Client: My target is an EthD domain-containing protein from Pleosporales: MPYTIAAFVTRKPTLSPTDFQAAYENHVPFLRDTVGSGAPETFTRQYVRRAKADPKGLKPVSFTDSQEVFNHDLIAYMTFRDEEHAQVFQQAYEENKQAIGEKVAEFAELSQFQVIAFHDAISD

My starting design is a 72-residue minibinder: DFFFIFLDGALRYSLKKWRASGGTDPDLRSAAEALYRALDEAKRTGQADYPEIRRLLKALEKALREVERRNQ

Where do they meet?

Consultant: Binder helix 1 lies along the target's helical stretch from F89 to E106, with F2 and F6 against hydrophobic side chains. Binder helix 3 meets target E109, L110 and S111 and the loop around K12. All structures and binding outcomes here are computed, with no affinity measurements behind them.

Client: Binder I5 touches target Y93, E94 and K97. Would the I5W variant be a stronger or a weaker candidate?

Consultant: Neither; it is predicted to be equivalent. Tryptophan also reaches target Q90, without evident benefit. The parent sequence, meaning the best design so far, stays unchanged.

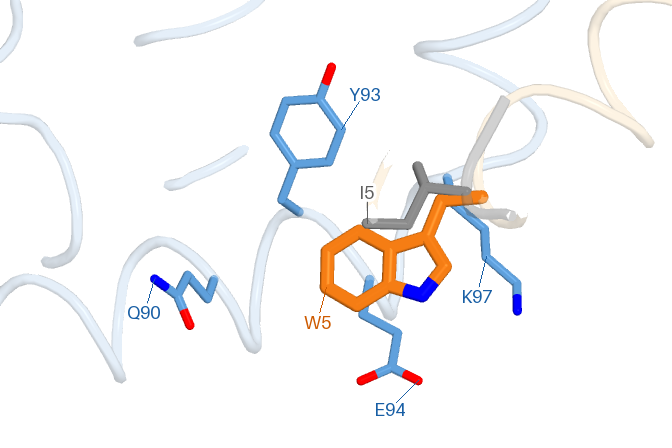
I5W beside target Q90, Y93, E94 and K97, with the old side chain gray, the new one orange and target residues blue. Throughout, dashed lines are the polar contacts of just the one model drawn; the text counts only contacts that most of the models share.

Client: Binder K58 rests against target S111. Is K58R likely to strengthen binding?

Consultant: No, the prediction is neutral. Arginine keeps the charge but only grazes S111, suggesting that this contact matters little.

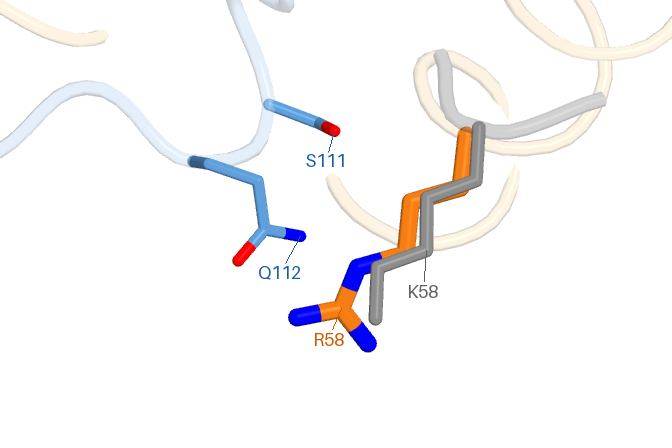
K58R near target S111 and Q112.

Client: Is I5E, replacing the isoleucine against target Y93, E94 and K97, likely to be harmful?

Consultant: No, it is modelled as neutral. Glutamate gives up Y93 and E94 and forms a salt bridge with target K97, while binder D8 loses its own. One charge pair may simply replace another.

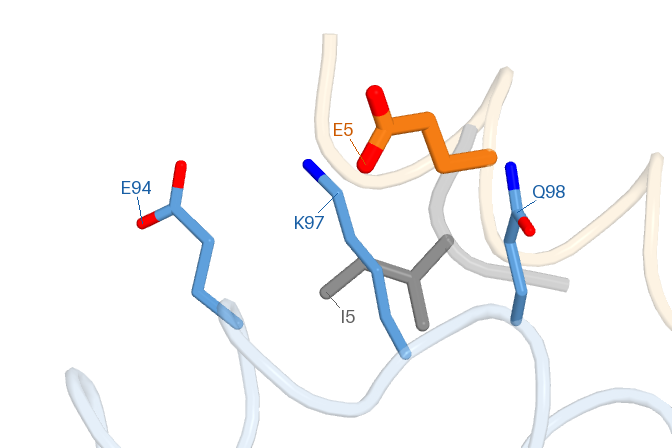
I5E near target E94, K97 and Q98, with the old binder laid onto the new pose.

Client: Binder R69 just brushes target T14. Is R69H likely to make the binder stickier?

Consultant: No, predicted binding is unchanged. Histidine makes no lasting target contact, and there was probably little to lose.

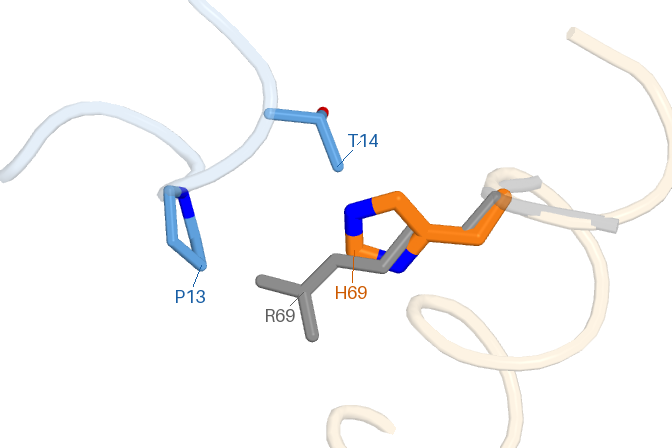
R69H near target P13 and T14.

Client: Would R69E, reversing the charge at that glancing T14 contact, make a stronger or a weaker candidate?

Consultant: Neither, by prediction. Glutamate settles against target T14, but this position seems too peripheral to matter.

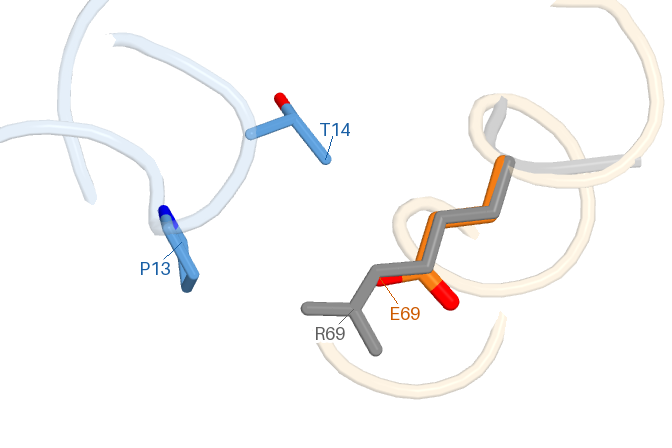
R69E near target P13 and T14.

Client: Binder I5 meets target Y93, E94 and K97; F6 meets target Y93, G101, V104, L110 and F113; G9 skims the target helix. Is I5A+F6M+G9N likely to strengthen binding?

Consultant: No, predicted binding is far weaker, with no reliable placement of the binder. Lost hydrophobic bulk or crowding at position 9 could contribute, but this round cannot separate them.

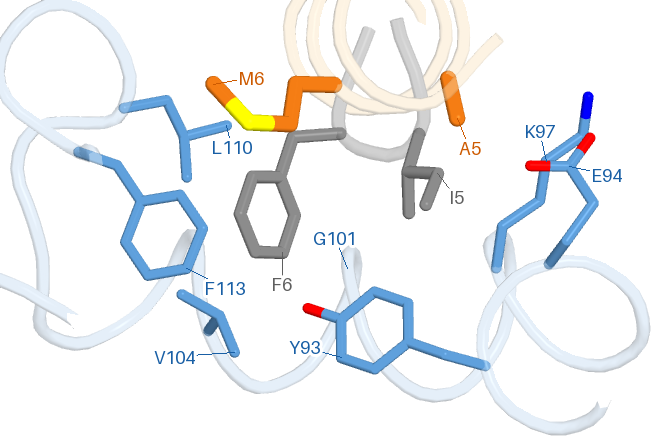
I5A and F6M near target Y93, K97, L110 and F113.

Client: Binder G9 lightly touches target Q98, G101 and E102. Is G9S alone likely to be harmful?

Consultant: Yes, it is predicted to weaken binding, and the bound arrangement becomes uncertain. The helices may approach too closely here to admit a side chain.

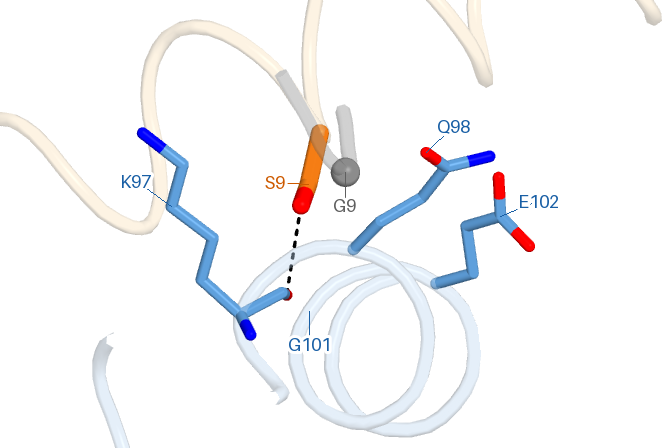
G9S near target Q98, G101 and E102.

Client: Binder R65 lies against target P13 and forms a salt bridge with E109. Is R65K likely to make the binder stickier?

Consultant: No, it is expected to be less sticky. No dependable complex emerges to explain why, but positive charge alone appears insufficient.

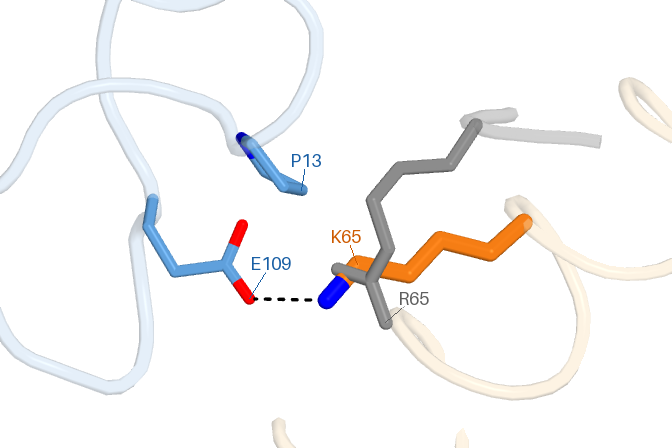
R65K near target P13 and E109.

Client: Binder F6 sits among target Y93, G101, V104, L110 and F113. Would F6L make a stronger or a weaker candidate?

Consultant: Stronger, the prediction suggests, and F6L enters the parent sequence. Leucine trades target V104 for I100 and keeps the other contacts, while binder D8 loses its bridge to target K97. The branched side chain may fit this hydrophobic pocket better than a flat ring.

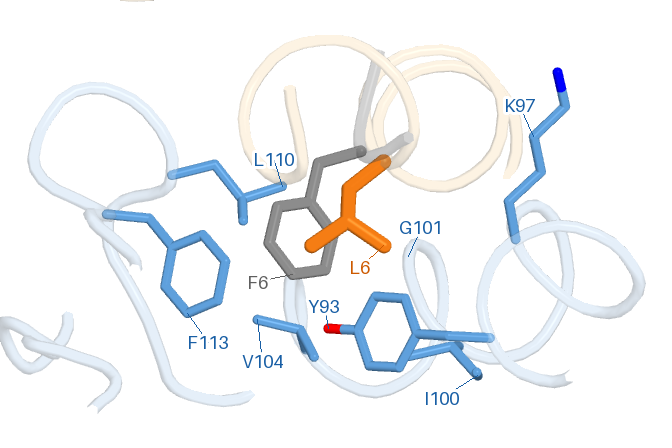
F6L among target Y93, I100, G101, V104, L110 and F113.

Client: In that parent sequence, I5 still touches target Y93, E94 and K97. Is I5W likely to strengthen binding here?

Consultant: Yes, the predicted gain is large, and W5 is carried forward. It adds target Q90, and binder K16 now touches target E102. The tryptophan has the same partners as in the first round, so they do not explain the difference. Perhaps L6 lets the large ring seat better.

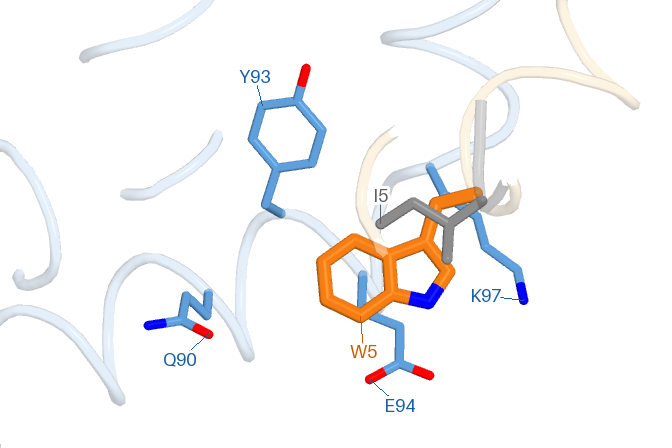
I5W beside target Q90, Y93, E94 and K97.

Client: Binder R12 hydrogen-bonds to target Q98 and pairs with E102, R54 bonds to the target's S111 backbone, and R65 meets target P13 and E109. Is R12H+R54Q+R65N likely to be harmful?

Consultant: No, it is predicted to be beneficial, and all three join the parent sequence. H12, Q54 and N65 hydrogen-bond to target E102, the S111 backbone and E109, respectively. Binder Q72 gains a bond to the target's T14 backbone, while binder Y13 loses one to target K12. Shorter polar side chains may be less costly to immobilize than arginines, though no single mutation can take the credit.

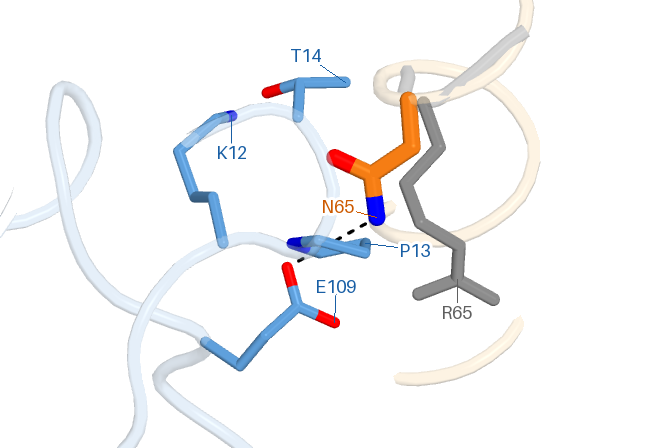
R65N near target K12, P13, T14 and E109.

Client: Binder E61 hydrogen-bonds to the target backbone at L110 and S111 and to the S111 side chain, despite the like charge of nearby E109. Is E61D likely to make the binder stickier?

Consultant: No, it is computed to be far less sticky. Aspartate keeps those bonds but loses packing against S111, and binder L6 shifts from target G101 and L110 toward V104. Making the same bonds with a shorter reach may pull the interface out of alignment.

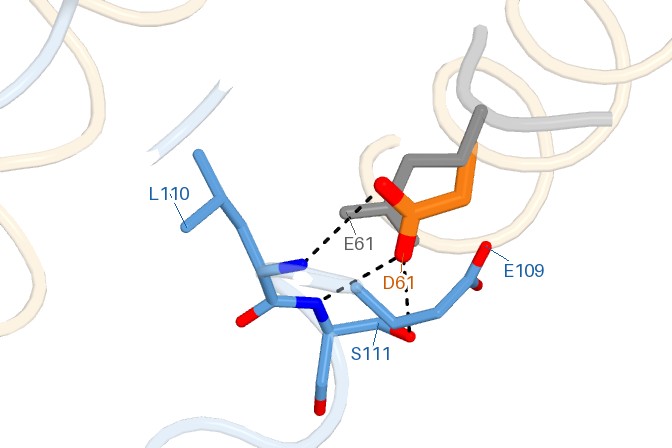
E61D beside target E109, L110 and S111.

Client: Binder F2 covers target F89, Q90, Y93 and V115. Would F2I make a stronger or a weaker candidate?

Consultant: Neither; predicted binding is similar, so F2 stays. Isoleucine retains target Y93 and V115, which may be enough.

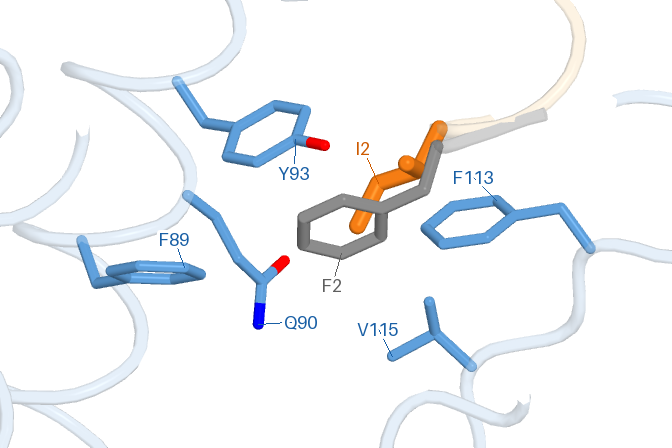
F2I near target F89, Q90, Y93 and V115.

Client: Binder F2 covers that patch, L6 fills the pocket, and E61 holds target L110 and S111. Is F2I+L6I+E61G likely to strengthen binding?

Consultant: No, it is expected to weaken it greatly, and the binder finds no convincing position. Since F2I alone is tolerated, suspicion falls on losing E61's hydrogen bonds, altered branching at position 6, or both.

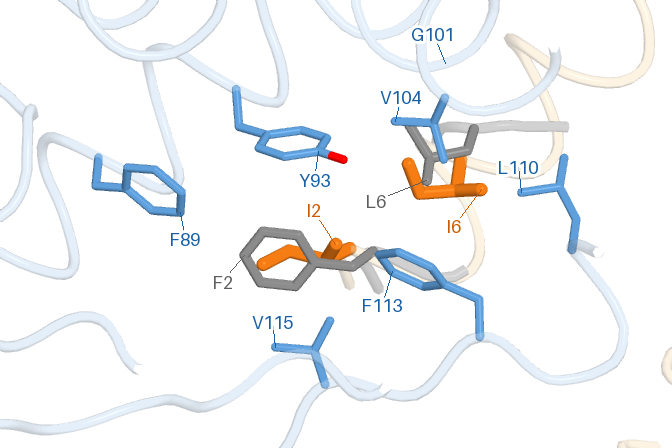
F2I and L6I near target F89, Y93, L110 and F113.

Client: Binder W5 lies on target Y93, E94 and K97, L6 occupies the pocket, and L57 touches target L110 and S111. Is W5F+L6A+L57A likely to be harmful?

Consultant: Yes, the predicted harm is large. F5 lacks tryptophan's hydrogen bond to target E94, A6 keeps only target L110 and F113, and A57 only target S111. The hydrophobic center is probably underfilled, despite new contacts from binder F3 and L7.

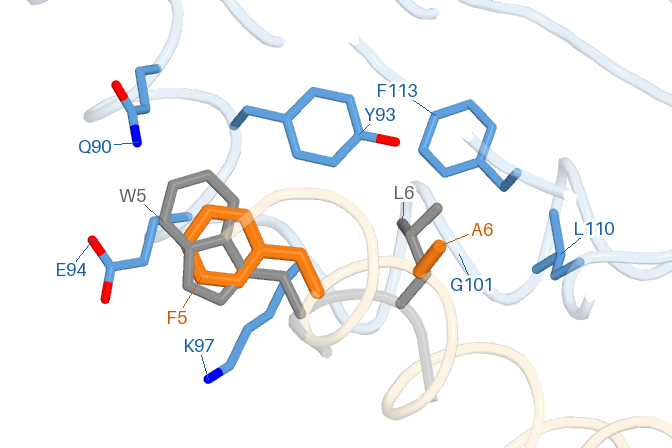
W5F and L6A near target Y93, E94, L110 and F113.

Client: Binder L6 sits in the pocket, K16 pairs with target E102, and Q54 bonds to the target's S111 backbone. Is L6Y+K16I+Q54D likely to make the binder stickier?

Consultant: No, it is predicted to be much less sticky, with no trustworthy bound structure. Tyrosine may crowd the pocket, isoleucine cannot form a salt bridge, and aspartate cannot donate a hydrogen bond. Their separate effects are unknown.

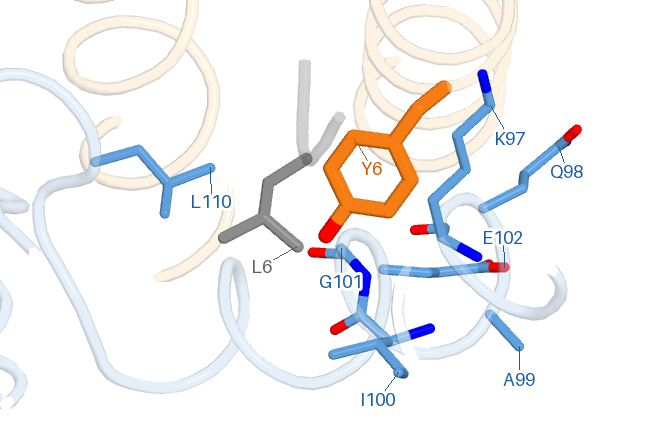
L6Y near target I100, G101 and L110, with the variant laid onto the parent sequence's pose.

Client: Binder W5 bonds to target E94, L6 reaches target I100 and G101 in the pocket, and L57 meets target L110 and S111. Would W5I+L6M+L57A make a stronger or a weaker candidate?

Consultant: Far weaker, by prediction. I5 cannot make that bond, M6 exchanges target I100 and G101 for V104, and A57 hardly reaches even S111. Poorer packing across both binder helices is a plausible cause.

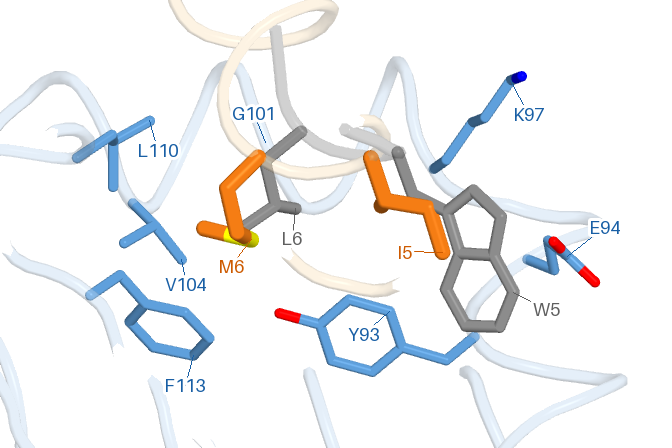
W5I and L6M near target Y93, E94, V104 and L110.

Client: Which design is best overall?

Consultant: The one carrying I5W+F6L+R12H+R54Q+R65N, with a confidently modelled interface and far better predicted binding than the start: DFFFWLLDGALHYSLKKWRASGGTDPDLRSAAEALYRALDEAKRTGQADYPEIQRLLKALEKALNEVERRNQ

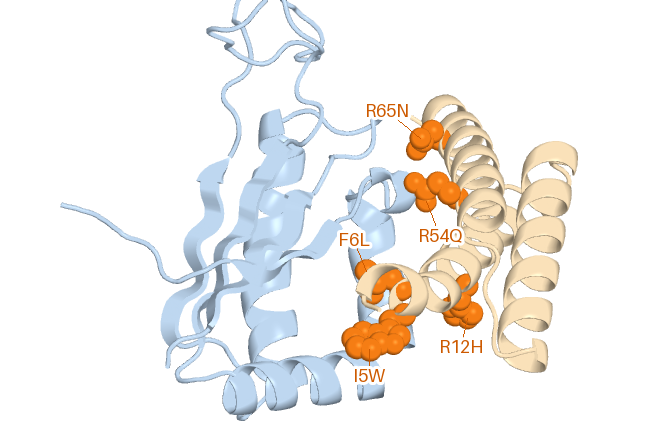
The whole final complex, with the target pale blue, the binder pale orange and side chains that differ from the start as orange spheres.

Client: What does this target want from a binder?

Consultant: On binder helix 1, the predictions favor leucine at 6 in the pocket lined by target Y93, I100, L110 and F113, together with tryptophan at 5. Position 2 accepts phenylalanine or isoleucine, and 9 is best left as glycine. On helix 3, they favor glutamate's full reach at 61 and probably leucine at 57, though that position never changes alone. The polar set H12, Q54 and N65 is preferred to arginines, while 58 and 69 seem tolerant. The predictions argue against shortening E61, placing lysine at 65, and combinations that replace L6 while removing other contacts.